# Design review: a minibinder against a ChsH2 zinc ribbon protein

The target is a ChsH2 rubredoxin-like zinc ribbon domain-containing protein from Actinomycetes.

Target sequence: MTTTSSALAQCSVARGVQGLADEFREIAEAHKTPVAQRCDRCGAGFFPPLLGCRECGSPELSWVSCGVTGTVGTFVTVHTAEATPSMAIPRRLLDKVPYTSVYVVPDALPAVRLPALMLGAQQERLAVGARVRLHDADGRTVHASIADDDAKEGR

Starting minibinder: GIRVFKAKLIDTGDYAAVIIDDSFGFDRVFVVPMEDKEELDNFFERKDEIDTSDIDFDDPGSVEIIPN

Computed backbone of the complex, before any changes:
């Protein structure tokens, strides 16, 4: 059951942080969309997932869809010199250097900033406010590509 | 886990810290500019005290990781 305005599921906060992490990935994969939390008591939306509402403390939280479209809120591109001790950077990111972390403001949840990786040469086209499309490429990391008239790099 | 790296902003040469937080199984990357090397070194020495849940992101930019 999937809507942009309705909860996808209740958050199982009694299971602790690990349970929420597992559930986050399961819900996102099942619904083919990135998700975030919304407080059932006060309506606040937030990411990363928490055991209680950041605004009011309530544990009554729901998973909601972030959708697949949004705008760039901010971004950072990380480089390493060849002589930099590469073993300190996680291997999954080292192979992607230089890589860009993009913080996306989802159209469906504008209070949330969702981290994503930018693929390919699109790094040169990034600007705050740029339109992006979100992809769940490997069940662990959300990826972003330039969306509006994105004919070349959104593979 | 939280990992901290020393870095410089490519455009200005200013020091910065890069934080990679994968505590939730999801990579979040933060850049915290520093006024000088001493501030960066002090930040790095206190890395076990970092709470990323409230870090606001700074302006967009590019950084280069430097040796610790």
């Amino acid at each position: 059951m999937t809507t942009t305005s309705s909860a996808l599921a209740q958050c199982s906060v009694a299971r602790g942080v690990q349970g929420l992490a597992d559930e986050f990935r399961e819900i996102a994969e099942a619904h083919k969309t990135p998700v975030a939390q919304r407080c059932d008591r006060c309506g606040a939306g937030f990411f990363p997932p928490l055991l209680g509402c950041r605004e009011c403390g309530s544990p009554e939280l729901s998973w909601v869809s972030c959708g697949v479209t949004g705008t760039v809120g901010t971004f950072v591109t990380v480089h390493t010199a060849e002589a930099t001790p590469s073993m300190a950077i996680p291997r999954r990111l080292l192979d992607k250097v230089p890589y860009t972390s993009v913080y996306v403001v989802p159209d469906a949840l504008p209070a949330v900033r969702l981290p994503a990786l930018m693929l390919g040469a699109q790094q040169e086209r990034l600007a705050v406010g740029a339109r992006v499309r979100l992809h769940d490429a490997d069940g662990r990391t959300v990826h972003a590509s330039i969306a509006d008239d994105d004919a070349k790099e959104g593979r | 886990g939280i990992r901290v790296f020393k870095a410089k902003l490519i455009d200005t040469g200013d020091y910065a810290a890069v934080i990679i937080d994968d505590s939730f199984g999801f990579d979040r990357v933060f850049v915290v500019p520093m006024e000088d090397k001493e501030e960066l070194d002090n930040f790095f020495e206190r890395k076990d005290e970092i709470d990323t849940s409230d870090i606001d992101f700074d302006d967009p930019g590019s950084v280069e990781i430097i040796p610790n």

All structures and changes in binding described here are computed, and none has been measured in the lab.

## The loop at target R92 and the strands over target V76

Round 1 tries D27E, and the variant is predicted to bind about as well as the template (the best design so far, here the starting one). Binder D27 sits in a loop, forming a salt bridge with target R92 and resting against target L93. Glutamate gives up the L93 contact but keeps the salt bridge, which suggests that charge matters more than exact length. D27 stays.

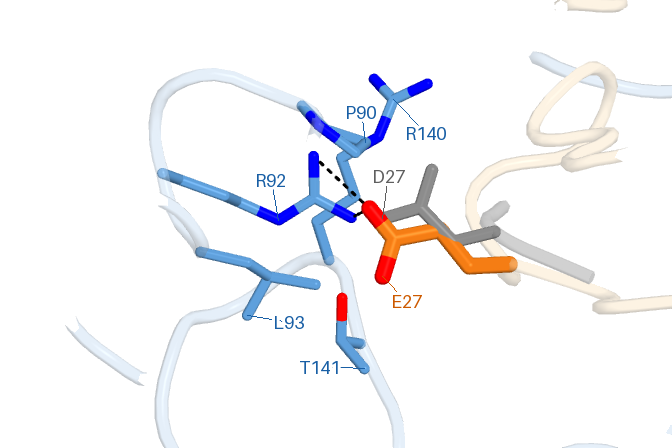
Binder D27E beside target P90, R92, L93, R140 and T141, with the old side chain in gray, the new one in orange and the target's residues in blue. Only one of the repeated predictions is pictured each time, with dashes for its possible hydrogen bonds; some don't hold up in repeat predictions, and the text doesn't count them.

In round 2, V31T appears to compromise predicted binding. Binder V31, on strand 3, lies against target V76. Threonine keeps that contact, but it replaces a methyl with a hydroxyl, probably a poor match for a nonpolar partner. Elsewhere, binder G61 loses its backbone hydrogen bond to target F75, while binder F57 gains contact with target R113. V31 is retained.

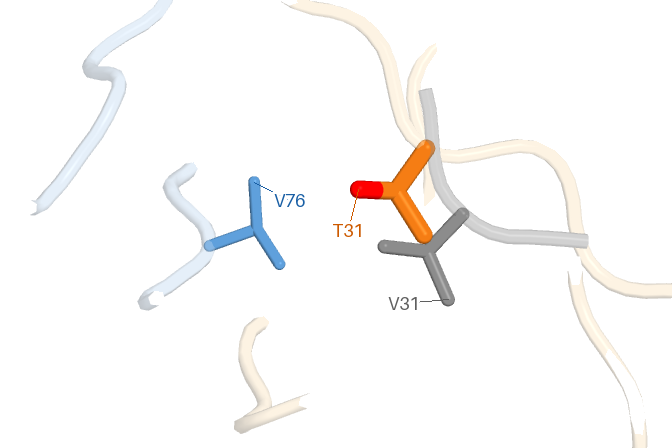
Binder V31T next to target V76.

When V63L is introduced in round 3, predicted binding is greatly weakened. Binder V63, on strand 4, nestles against target V76 and V78 while its backbone pairs with target T77 and H79. The leucine variant yields no reliable bound structure, so its contacts are unknown. One inference is that the site needs the compact, β-branched shape of valine, and that a longer side chain disturbs the strand pairing. The mutation is dropped.

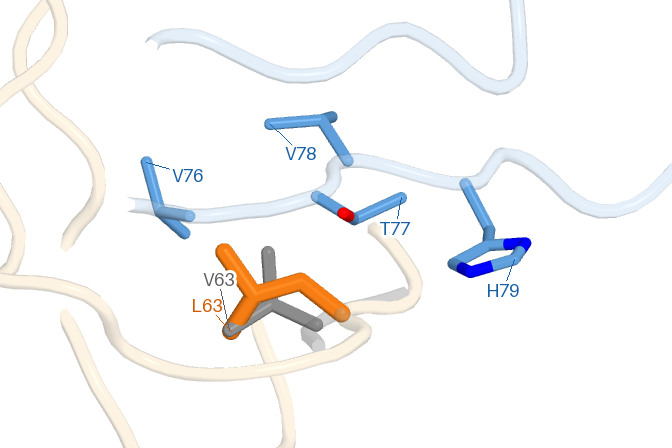
Binder V63L, with the variant laid onto the template's pose, among target V76, T77, V78 and H79.

In round 4, the modelled complex with the V31I variant holds about as tightly as the template's. Isoleucine meets target V76 just as valine does. Taken with the threonine result, this suggests that binder position 31 prefers a nonpolar side chain and has room for an extra carbon, though it gains nothing from one. The template is unchanged.

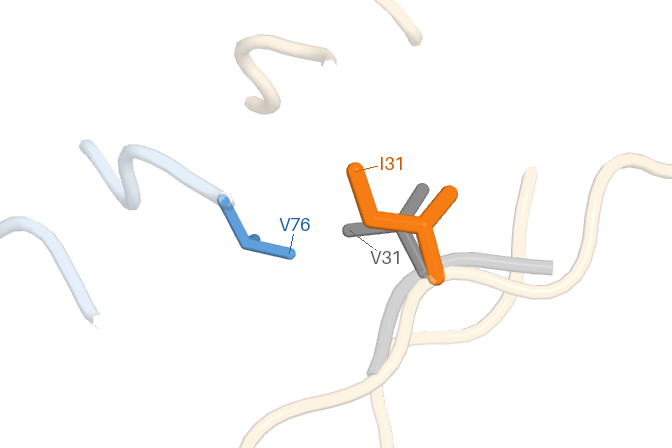
Binder V31I next to target V76.

## Strand 3 near target S101 and the start of strand 4

Round 5 sets V29R against the template, and the variant is predicted to bind far more weakly. Binder V29 touches target V76 and S101 and makes a backbone hydrogen bond with target Y103. With arginine, the binder has no dependable placement on the target. A long, positively charged side chain may be hard to accommodate at this enclosed spot, but there are no contacts to confirm that. It is not carried forward.

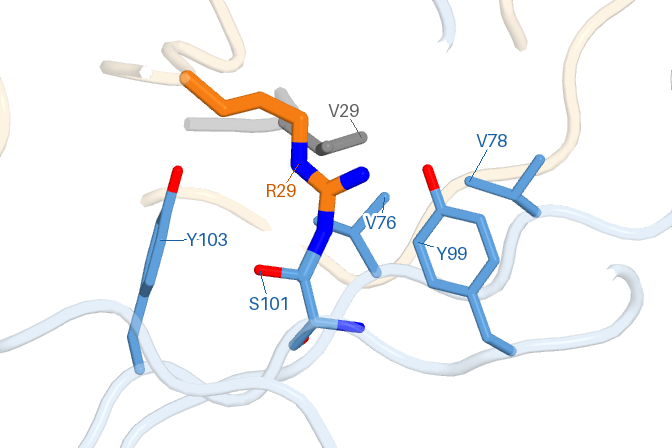
Binder V29R among target V76, V78, Y99, S101 and Y103.

V29E, in round 6, appears to be neutral for predicted binding. Glutamate leaves target V76, keeps the S101 and Y103 interactions, and reaches target Y99, which it both touches and hydrogen bonds. Farther away, binder F57 picks up target R113, and binder D54 loses its salt bridge with target R54. The site evidently accepts a polar group, although the gains and losses seem to cancel. The template keeps V29.

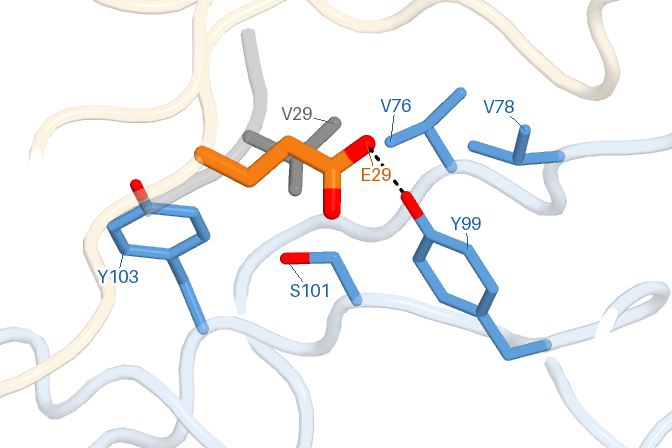
Binder V29E among target V76, V78, Y99, S101 and Y103.

When G61Y is introduced in round 7, predicted binding is greatly improved. Binder residue 61 opens strand 4, and its backbone pairs with target F75 and T77 both before and after the mutation. The new contacts arise in the preceding loop: a salt bridge from binder D56 to target R113, and a backbone hydrogen bond between binder D59 and target T74.

The tyrosine ring makes no steady contact of its own, so the benefit may be indirect. Glycine is flexible and a poor strand former, whereas tyrosine suits strands and could steady both the pairing and the loop. The G61Y variant becomes the template.

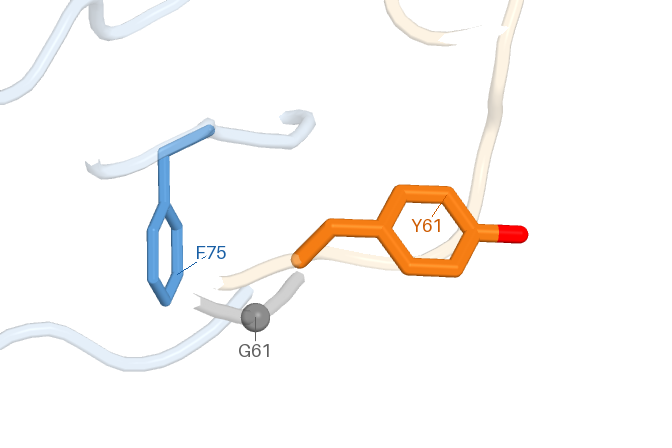
Binder G61Y beside target F75.

In round 8, the complex with the V29N variant is predicted to be tighter than the template's. Like glutamate, asparagine trades target V76 for contact and a hydrogen bond with target Y99, while keeping S101 and Y103. Being shorter and uncharged, it may make that bond without the cost of partly burying a charge, though glutamate was tried only on the earlier template. The salt bridge from binder D56 to target R113 disappears, so it seems dispensable. The template now carries G61Y+V29N.

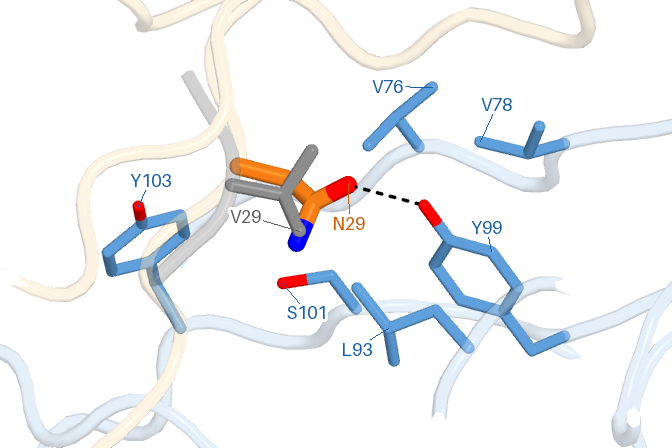
Binder V29N among target V76, V78, L93, Y99, S101 and Y103.

## The loops facing target P115, R92 and R113

Round 9 compares F26E with the template, and the variant is expected to bind more weakly. The ring of binder F26 occupies a largely nonpolar patch formed by target F24, F47, P49, P115 and R140. Glutamate only grazes target R140 and T141. Binder R28 gains contact with target F47 and the salt bridge from binder D56 to target R113 returns, but these apparently cannot replace the aromatic packing. F26 stays.

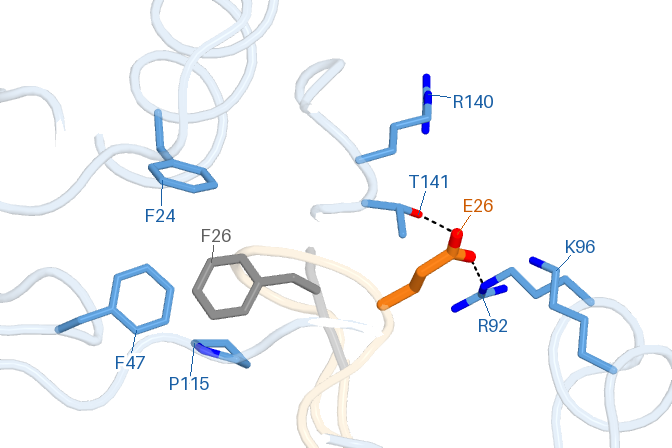
Binder F26E with target F24, F47, R92, K96, P115, R140 and T141.

In round 10, F57N appears to reduce computed binding. From the loop before strand 4, binder F57 covers target T74, F75, V76 and Y103 and makes a backbone hydrogen bond with target R113. Asparagine merely brushes T74 and Y103, and is probably too small and polar to cover this surface. Binder I20 also loses target P90 and binder V63 loses target V76, although binder S62 gains a hydrogen bond to target H79. The template keeps F57.

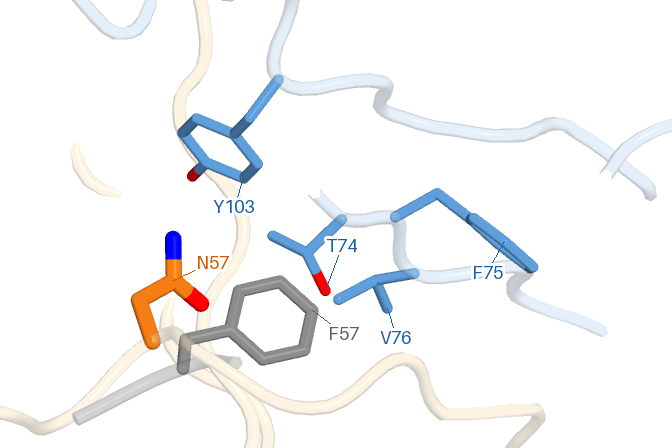
Binder F57N against target T74, F75, V76 and Y103.

When D27A is introduced in round 11, predicted binding falls sharply. Alanine cannot form the salt bridge with target R92, and it makes only glancing contact with target L93, S101 and P115. The backbone hydrogen bond between binder D59 and target T74 is lost too. Since glutamate was tolerated here, the missing negative charge is the likeliest cause. D27 is retained.

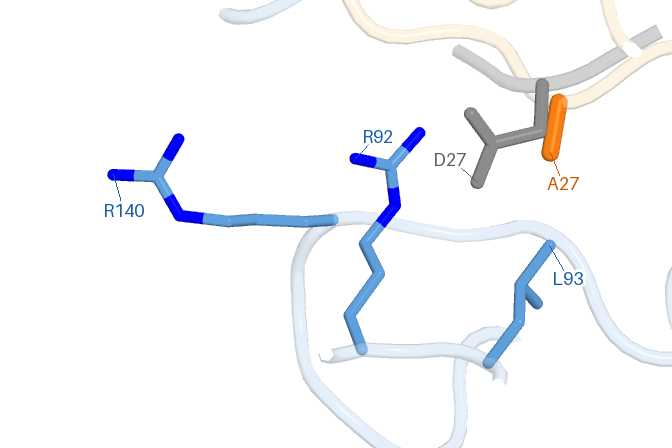
Binder D27A near target R92, L93 and R140.

In round 12, the modelled complex with the D58Y variant is less tight than the template's. Binder D58 forms a salt bridge with target R113, whereas tyrosine offers only a backbone hydrogen bond with target T74. Its neighbor, binder F57, also loses its interactions with target F75 and R113. The aspartate may therefore both pair with the arginine and help position the adjacent ring. The mutation is set aside.

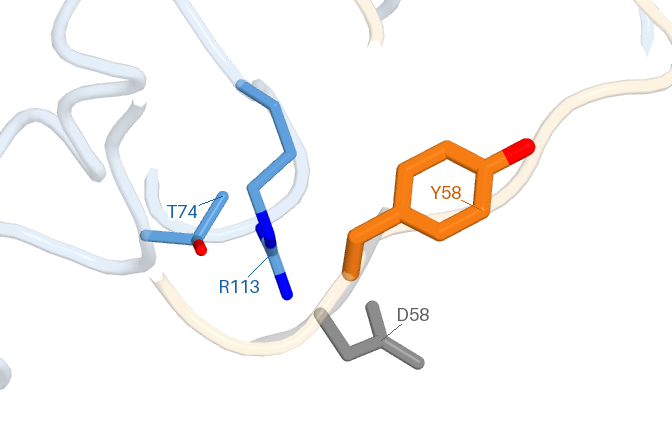
Binder D58Y near target T74 and R113.

## Along strand 4 toward the C-terminus

Round 13 tries S62D, and the variant and template are predicted to bind about equally. Binder S62 has only marginal contact with target T77. Aspartate adds a hydrogen bond to target H79, and binder E64 settles against the same histidine. These contacts bring no clear gain, perhaps because water competes well for polar groups at the edge of an interface. S62 stays.

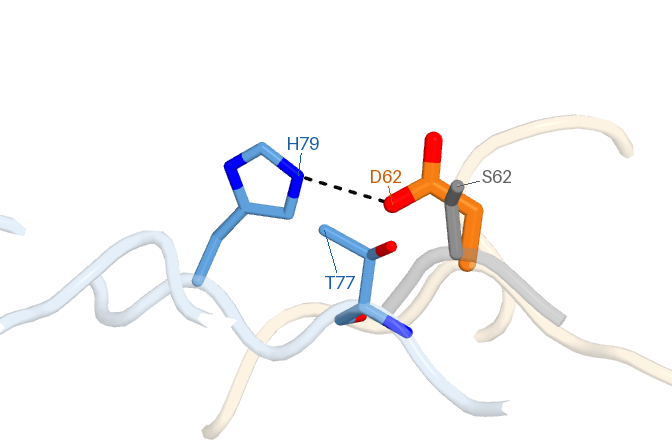
Binder S62D beside target T77 and H79.

I66L, in round 14, appears to make no real difference to predicted binding. Binder I66 lies just beyond strand 4 and has no consistent partner on the target, and leucine only skims target S86. With so little surface engaged, exchanging these similar side chains would be expected to matter little. The template is unchanged.

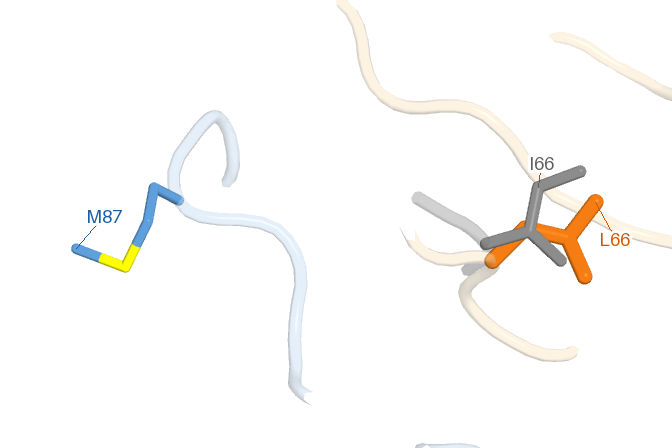
Binder I66L near target M87.

When E64T is introduced in round 15, computed binding is left essentially as it was. In the template, binder E64 is only loosely associated with target H79, T80 and A81. Threonine makes firmer contact with A81 and removes a charge, yet neither change seems to count for much. The mutation is not adopted.

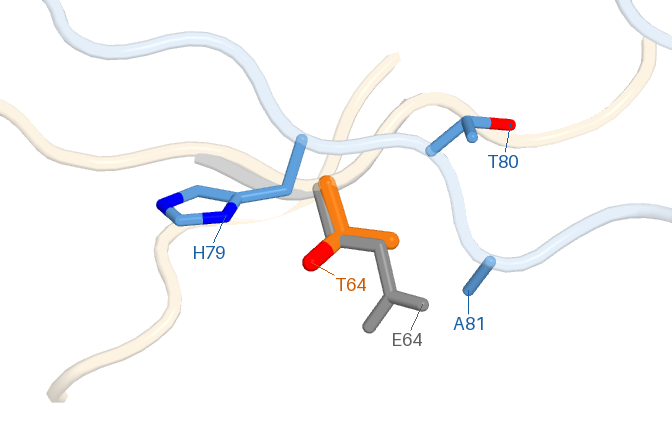
Binder E64T beside target H79, T80 and A81.

## The central strands and the loop leading into strand 3

In round 16, the complex with the R28K variant is predicted to be weaker than the template's. Binder R28, on strand 3, lies against target P48 and P115, while lysine reaches only P115. Both are positive, so the difference may come from the broad, flat guanidinium group covering the prolines better.

Strand 4 changes as well. Binder I65 switches its backbone pairing from target H79 to T80, binder S62 hydrogen bonds to H79, and binder E64 approaches the like charge of target E82. Any of these could also affect the result. R28 is retained.

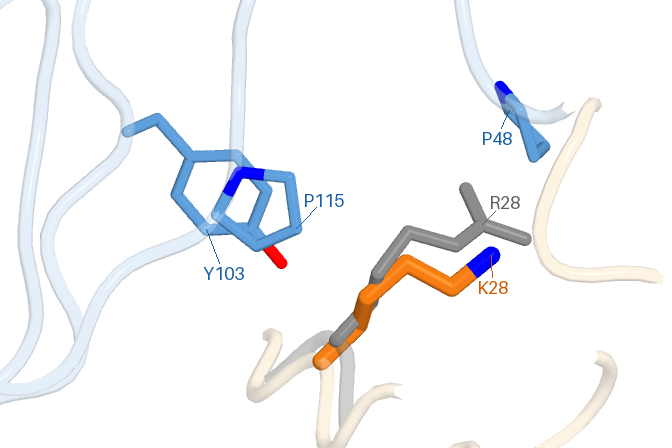
Binder R28K with target P48, Y103 and P115.

Round 17 sets D27V against the template, and the variant is expected to bind much more weakly. Valine preserves the contact with target L93 but loses the salt bridge with target R92, and a new hydrogen bond from binder S62 to target H79 does not compensate. Glutamate kept the salt bridge without L93 and was neutral, so the variants together point to the charge as the essential feature. D27 stays.

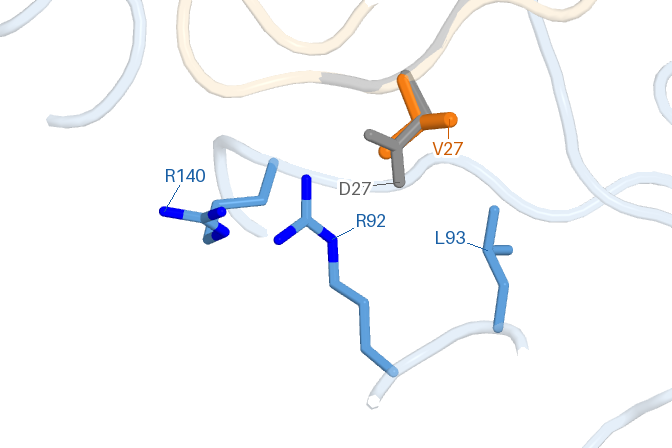
Binder D27V near target R92, L93 and R140.

In round 18, V63K appears to compromise predicted binding severely. As with leucine, no trustworthy bound arrangement emerges. Lysine would bring a long, charged chain to where binder V63 meets target V76 and V78. Since nonpolar leucine fares badly too, shape is probably at least part of the problem. The template keeps V63.

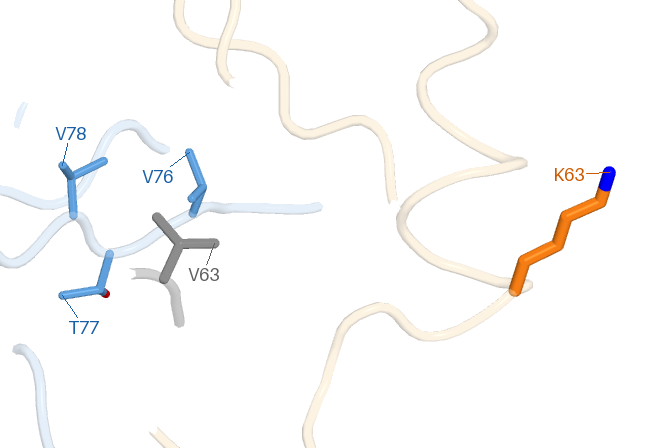
Binder V63K, with the variant laid onto the template's pose, among target V76, T77 and V78.

When N29L is introduced in round 19, predicted binding is greatly weakened. Leucine keeps contact with target Y99, S101 and Y103 and adds V76 and V78, but it cannot supply the side-chain hydrogen bond to Y99. Binder I20 and D27 both lose contact with target L93. The earlier valine also lacked that hydrogen bond, so leucine's extra bulk may add to the harm by displacing its neighbors. N29 stays.

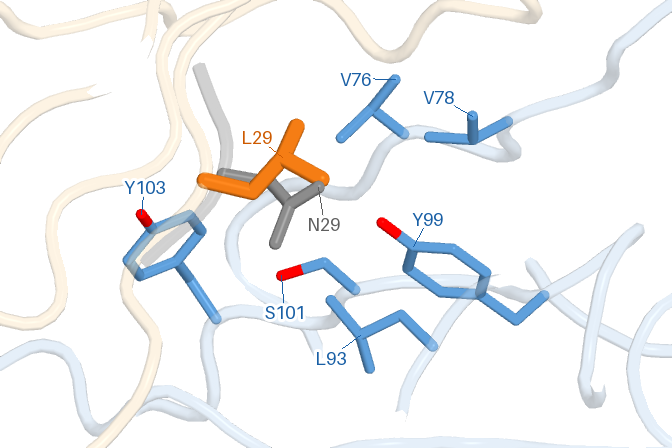
Binder N29L among target V76, V78, L93, Y99, S101 and Y103.

## What the target asks of a binder

The best design overall is G61Y+V29N. It is predicted to bind far better than the starting design, and its interface is modelled with confidence.

Final minibinder: GIRVFKAKLIDTGDYAAVIIDDSFGFDRNFVVPMEDKEELDNFFERKDEIDTSDIDFDDPYSVEIIPN

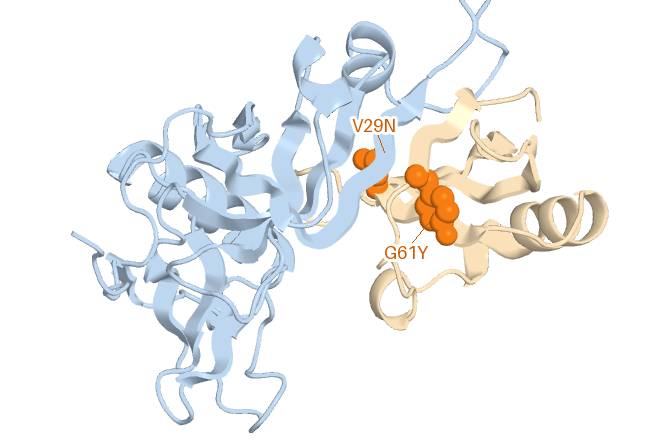
The whole final complex, with the target in pale blue, the binder in pale orange and the side chains that differ from the start as orange spheres.

The predictions favor a binder whose strand 4 pairs, backbone to backbone, with target F75, T77 and H79. Binder position 61 does much better with tyrosine than glycine, although no other residue was tried there. Position 63 favors valine against target V76 and V78, and both leucine and lysine are best avoided. Binder positions 62, 64 and 66 each accept the mutation tried, without predicted benefit.

On strand 3, the predictions favor a small polar residue at binder position 29, with asparagine hydrogen bonding to target Y99. Valine and glutamate are workable there, while leucine and arginine are strongly disfavored. Position 31 suits valine or isoleucine better than threonine against target V76, and position 28 suits arginine better than lysine over target P48 and P115.

In the loops, the predictions favor an acid at binder position 27 to pair with target R92, and aspartate at 58 to pair with target R113. They also favor keeping the aromatic rings of binder F26, in the patch around target F47 and P115, and binder F57, over target T74 to V76 and Y103. Removing those charges or swapping those rings for polar side chains weakens predicted binding, even when new contacts appear elsewhere.